User: My target is a Transposase IS110-like N-terminal domain-containing protein from Pseudomonadota, possibly just one domain of it: MKDQEEKAMKEVSIIGVDLAKQVFQLHGATAGGEVVFRKGLSRKQFLASMQMHPGCFVAMDACATAHHRARTLAAIGHEVRLIAPKFVKPYLKNQKNDMADAEAIAEAASRPTMRFVEVKTPEQQGLGMIFRLRELLVGQRTQTINALRGHLAEFGLVAAKGRENVDKLRAALEPVSQPL

My starting design is a 93-residue minibinder: GIEELASQIVEKAREVQERGIDAEELANLVFETMEKVREEGLTDAEVTELVDELEDKGEDLPEELIENLVIAIELGKILSKEKIQEKKEFVFN

Folding the sequences together gives this model.
């Protein structure tokens, strides 16, 4: 019984990993797509478990910690590929079980035409984060301007983009601040 | 230790979340986390432990916030080995 389990682990071609918030879900399969094992592991158990596994192909969805986890697994001998969640979606089954996402990841990663997300360095992720923060600041200003225009429409004023409409908006704000 | 550091980071992140995640407050959180980690001088194994503790203690935090904190942690680790002046353009520009 234990010998069969060890032999099955040696035949694993790919491990699909769903990096869920509570438990990492693992789906080990052969090159032909036959299931070898399915397992849930805590975050702390995950690295130790993977260190004991022979180096193999590991696929994960590209979520919050995926790049960090990928770099860690690569350092211990695994070949790691990341898949954007949108490319995993077609492989999801309409089944309500905990292992479905990990199975879908393993299946998606087995496709010859799958386009993987490049594993980034921490410096590359940091640069991207700074650009996203700058874009968020710009978006917040745009949303604030749009909300102001919407609010004035509720008072029966027509606000529109353009120089003439900006002047009308300025004038409308002065009477609102006094009577109310 | 690592558990205490994770608790400090998560507590600060919750404060930012409670006020609505404002871009300026998020940036401040990232910088503070990065500097805190830089001062600690963590090993690679301790960084992974910190990431694990962060996710455990912050399981209720938004995924994007966790991602930014992990980035801040790893950048802090890198900066602990280098003068901050040599990396400022990469991180802050």

Where does it sit?

Expert: It covers a largely hydrophobic helical surface, including target M129, L133 and L137, and a polar patch around target R43, H68 and R69. All structures and outcomes here are computed predictions, with nothing measured.

User: Would you keep or drop a binder mutant with E to T at position 24 and N to F at position 68?

Expert: Keep it; predicted binding improves, making it the running best. In helix 4, N68 touches only target M129, whereas F68 also reaches R132 and L133, plausibly burying more hydrophobic surface. In helix 2, T24 loses glutamate's faint contact with target L137. This pair alone cannot assign the credit.

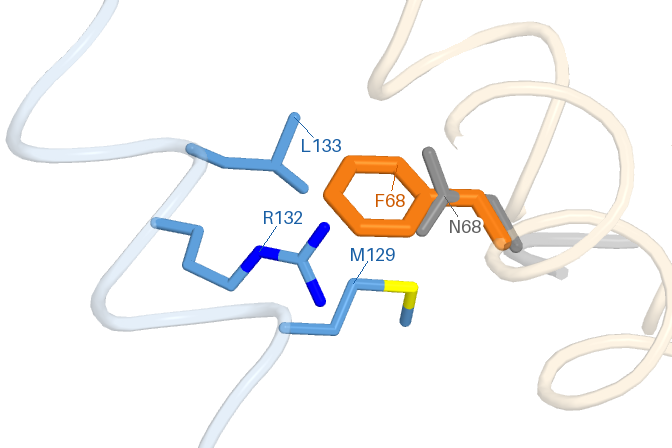
N to F at position 68, with the old side chain gray, the new orange, and target M129, R132 and L133 blue. These views use one predicted model apiece and draw its polar contacts as dashes; the text goes by what most predictions agree on, which may be fewer bonds.

User: Does E to M at position 55 bind more tightly or more loosely than the running best?

Expert: More loosely, by prediction. Methionine in helix 3 still rests against target R43 and T65 but loses glutamate's salt bridges to R43 and R69, suggesting that the negative charge matters.

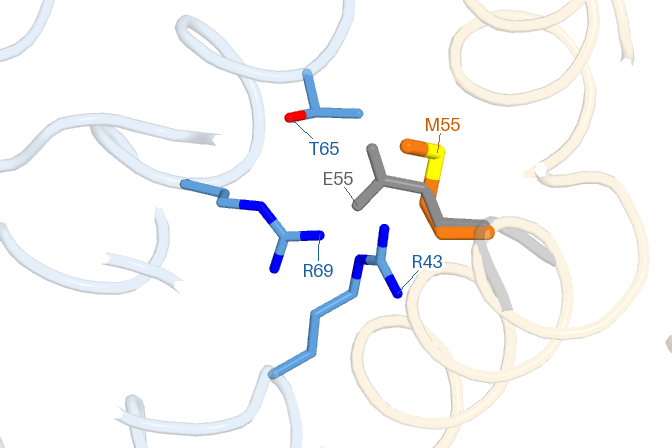
E to M at position 55, beside target R43, T65 and R69.

User: Would V to T at position 30 outcompete the running best?

Expert: No, it is expected to lose badly. V30 in helix 2 lies against target M129. Threonine swaps a methyl for a hydroxyl, which may be costly to bury, but the mutant cannot be placed reliably, so its contacts are unknown.

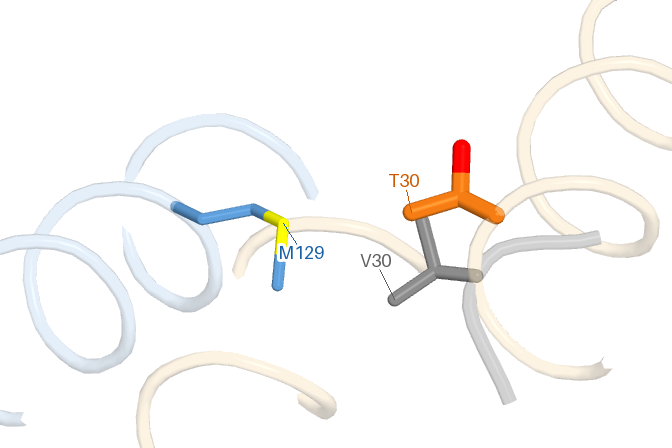
V to T at position 30, overlaid on the earlier pose beside target M129.

User: Would you keep D to E at position 56?

Expert: Drop it; predicted binding suffers. The longer helix 3 side chain retains the salt bridge to target R43 and adds packing there, while the binder shifts. These contacts don't explain the loss.

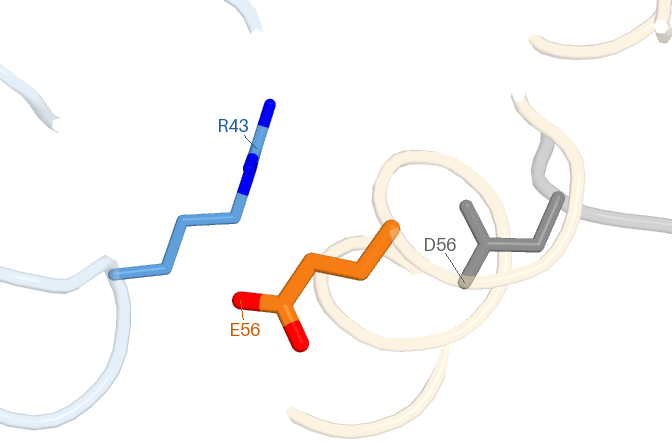
D to E at position 56, beside target R43.

User: Is binding tighter or looser with A to S at position 23 and M to I at position 34?

Expert: Looser, as modelled. Both lie in helix 2. S23 stays against target L136 and L137, hydrogen bonding to Q140 through its side chain where alanine uses its backbone. I34 gains contact with target F155. Neither is clearly to blame.

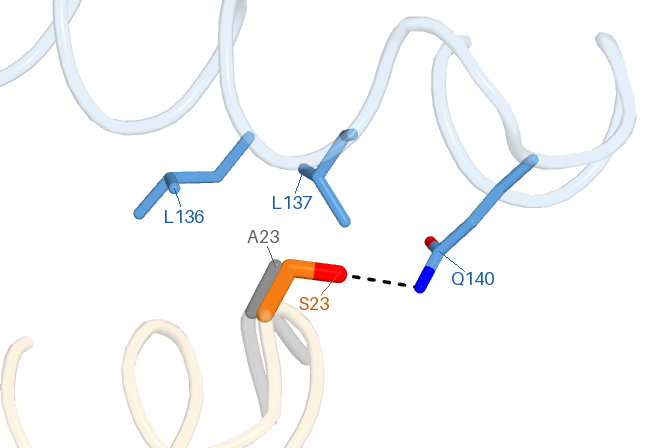
A to S at position 23, beside target L136, L137 and Q140.

User: Would A to S at position 23 with A to S at position 45 beat the running best?

Expert: No, it is predicted to lose. S23 makes the same contacts again, and position 45 in helix 3 has no lasting target contact either way. Suspicion falls on S23, perhaps too polar beside two leucines, though it is never tested alone.

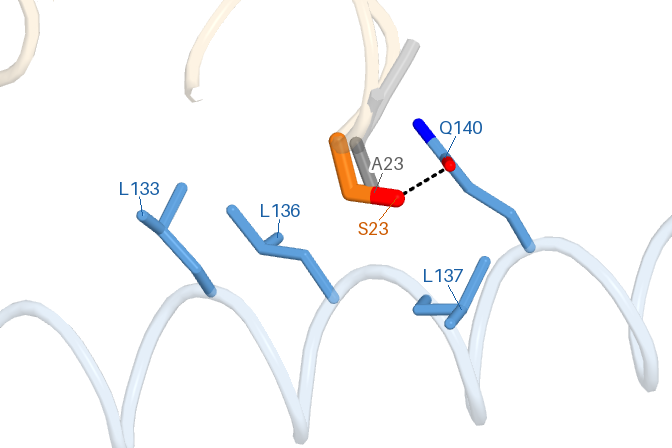
A to S at position 23, beside target L133, L136, L137 and Q140.

User: Keep or drop K to L at position 87?

Expert: Keep it; predicted binding improves greatly, and it joins the running best. Lysine in helix 5 makes no stable target contact, while leucine meets target I130, a likely hydrophobic match. The binder also shifts: its F31 reaches target I130, its V30 reaches target L133, and its T24 hydrogen bonds to target Q140. Some contacts with target R132 and P122 are lost.

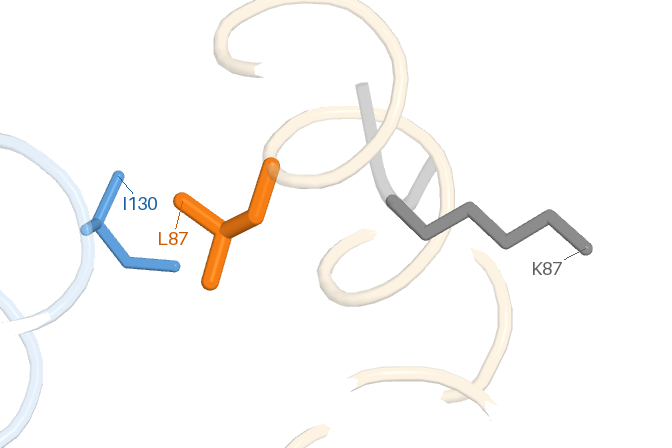
K to L at position 87, beside target I130.

User: Does F to E at position 90 tighten or loosen binding?

Expert: Neither; predicted binding is similar, so F90 stays. Glutamate gives up the ring's packing against target I130, F131 and R134 but retains the backbone hydrogen bond to R134. That helix 5 packing appears dispensable.

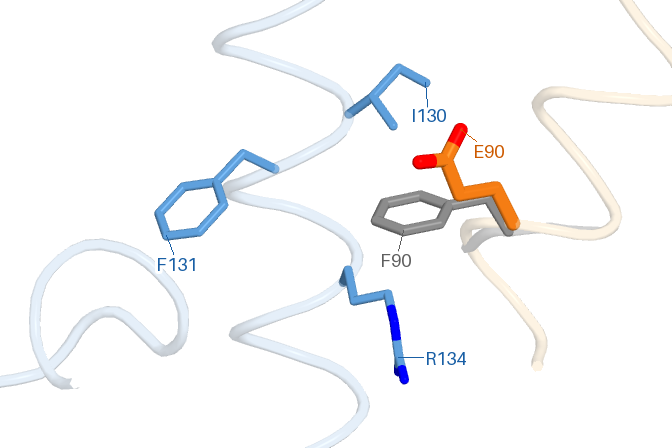
F to E at position 90, beside target I130, F131 and R134.

User: Would T to E at position 48 outcompete the running best?

Expert: Probably not; they are modelled as evenly matched, so T48 stays. This helix 3 threonine hydrogen bonds to target H68. Glutamate adds packing, a hydrogen bond to target T72 and a salt bridge to target R69, perhaps offset by the cost of shedding water.

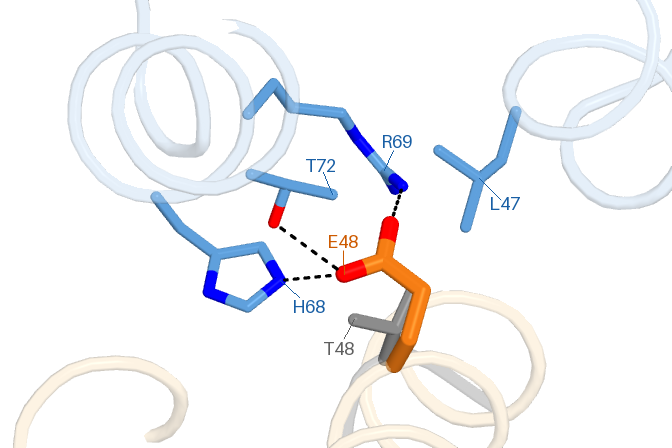
T to E at position 48, beside target H68, R69 and T72.

User: Would you keep F to T at position 90?

Expert: Either would do; predicted binding hardly moves, and F90 remains. Threonine only grazes target I130 and R134, lacking even the backbone hydrogen bond, which again suggests a tolerant position.

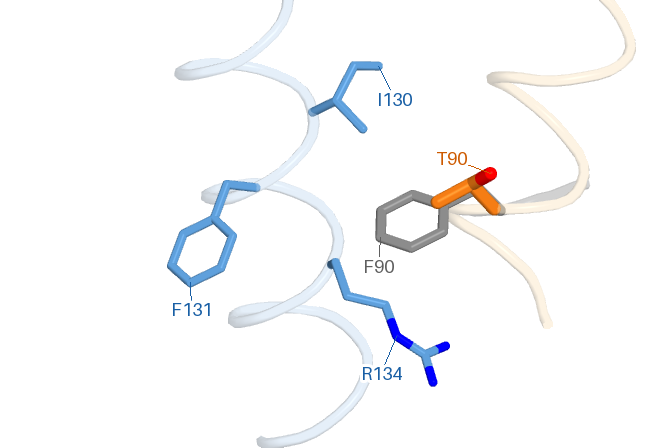
F to T at position 90, beside target I130, F131 and R134.

User: Is E to Q at position 59 tighter or looser?

Expert: Neither, by prediction, so it isn't adopted. The loop residue E59 hydrogen bonds to target Q22 and, through its backbone, to target K21. Glutamine merely brushes these and target R43, so those bonds seem to add little.

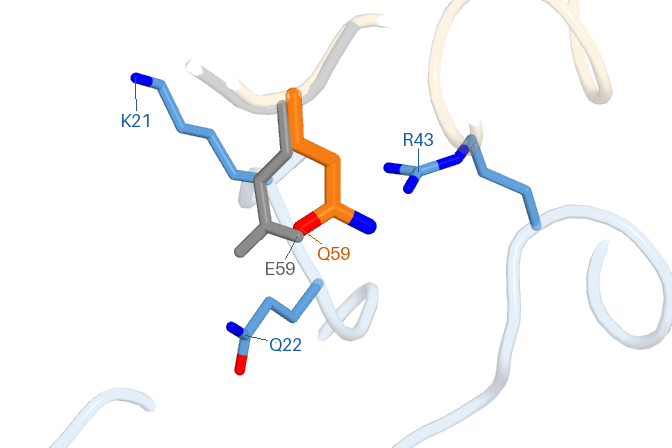
E to Q at position 59, beside target K21, Q22 and R43.

User: Would E to R at position 63 with I to G at position 71 outcompete the running best?

Expert: No, it is expected to lose. In helix 4, R63 loses glutamate's packing and hydrogen bond to the backbone of target A64. G71 gives up isoleucine's packing against target Q125 and M129, and glycine tends to destabilize helices. Either could be responsible.

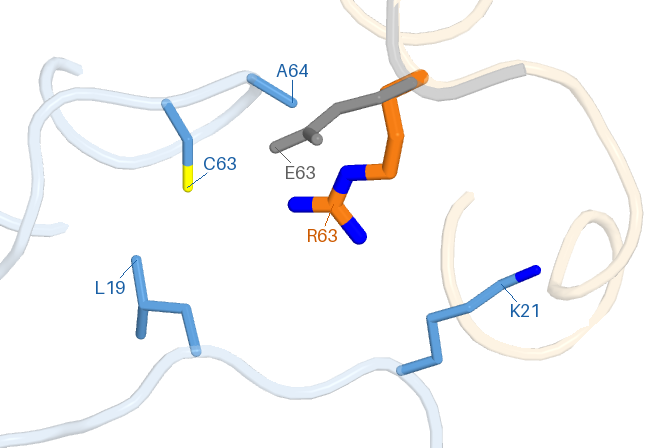
E to R at position 63, beside target C63 and A64.

User: Keep or drop V to S at position 70 with I to L at position 71?

Expert: Drop it; modelled binding weakens. V70 skims target T65 and H68, and serine skims only T65. L71 retains contact with target Q125 and M129 and adds G126. Elsewhere, contacts with target H68 and A64 disappear, which may explain the loss without singling out either mutation.

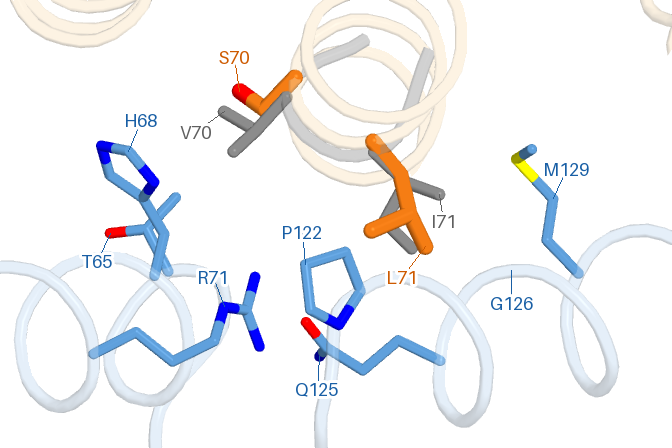
V to S at position 70 and I to L at position 71, beside target T65, H68, Q125, G126 and M129.

User: Does A to I at position 27 bind more tightly or more loosely?

Expert: About equally, by prediction, so A27 stays. Alanine in helix 2 hardly reaches target L133 and L137, while isoleucine settles against both. Losing the bond from binder T24 to target Q140 may cancel any gain.

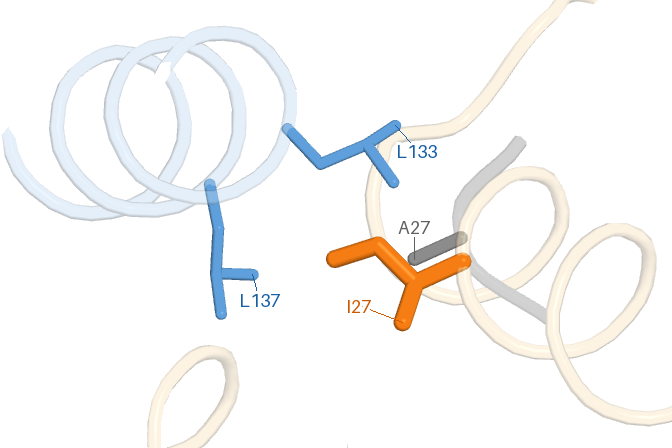
A to I at position 27, beside target L133 and L137.

User: Would I to T at position 71 beat the running best?

Expert: Probably not; the prediction is about even, and I71 stays. Threonine keeps the packing against target Q125 and M129, so a smaller branched side chain seems sufficient.

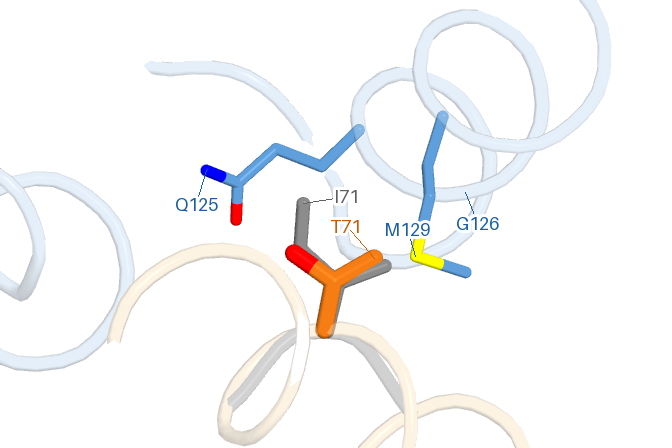
I to T at position 71, beside target Q125, G126 and M129.

User: Would you keep A to Q at position 23 with E to W at position 55?

Expert: Drop it; predicted binding suffers. Q23 preserves alanine's contacts. W55 lies against target R43 and T65 and gains a backbone hydrogen bond to R43, but both salt bridges vanish, and binder E63 leaves target A64. The lost charge echoes the methionine mutant, though Q23 may contribute.

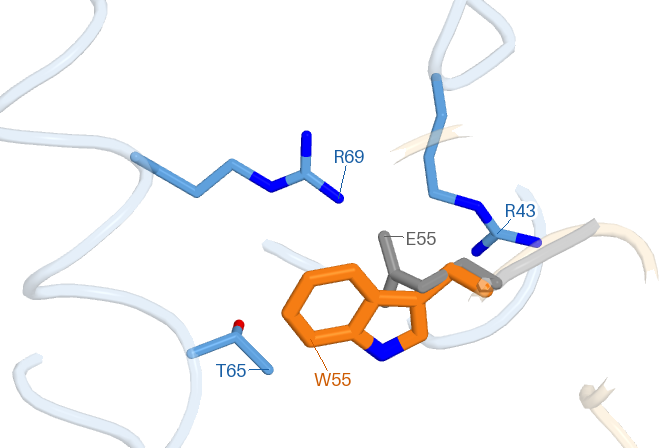
E to W at position 55, beside target R43, T65 and R69.

User: Is T to E at position 24 tighter or looser?

Expert: Neither, as computed, so T24 stays. Restoring glutamate trades the hydrogen bond to target Q140 for glancing contacts with L137 and Q140. This suggests that binder F68 drives the first mutant's gain, although the background now differs.

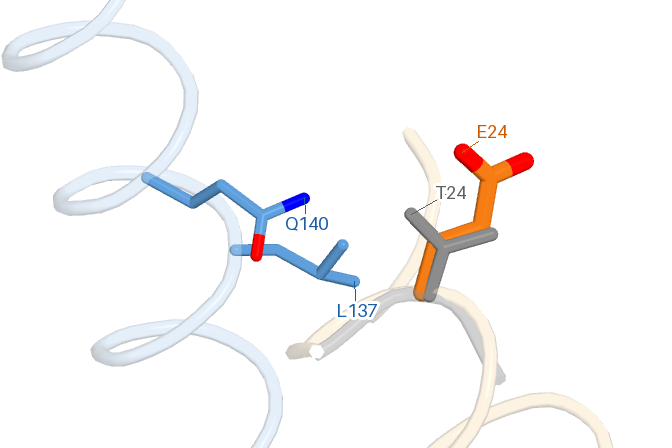
T to E at position 24, beside target L137 and Q140.

User: Which design is best overall?

Expert: The one with E to T at position 24, N to F at position 68 and K to L at position 87, predicted to bind far better than the start: GIEELASQIVEKAREVQERGIDATELANLVFETMEKVREEGLTDAEVTELVDELEDKGEDLPEELIEFLVIAIELGKILSKEKIQELKEFVFN

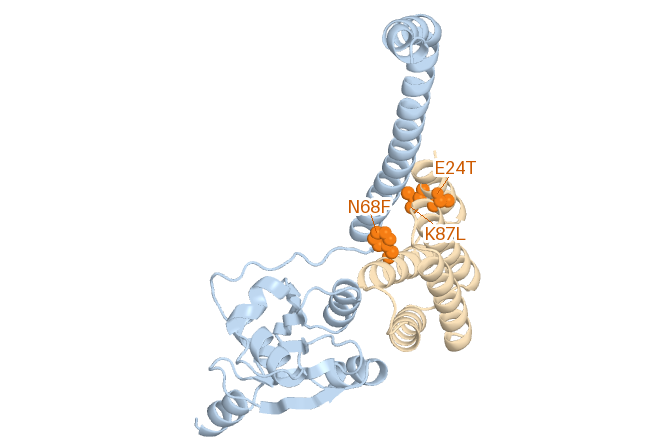
The final complex, with the target pale blue, the binder pale orange and the side chains that differ from the start as orange spheres.

User: What does this target want from a binder?

Expert: The predictions favor hydrophobic side chains along target M129, I130 and L133: leucine at binder position 87, valine at 30 and probably phenylalanine at 68. Facing target R43 and R69, they favor glutamate at 55, with aspartate at 56 also pairing with R43. Alanine at 23 and glutamate at 63 look worth preserving, though that evidence comes from paired mutations.

Binder positions 24, 27, 48, 59 and 90 tolerate the substitutions tried, and 71 accepts threonine, so contacts gained or lost do not always change predicted binding. The predictions argue against making position 30 polar, removing the charge at 55, lengthening 56 and, probably, placing serine at 23.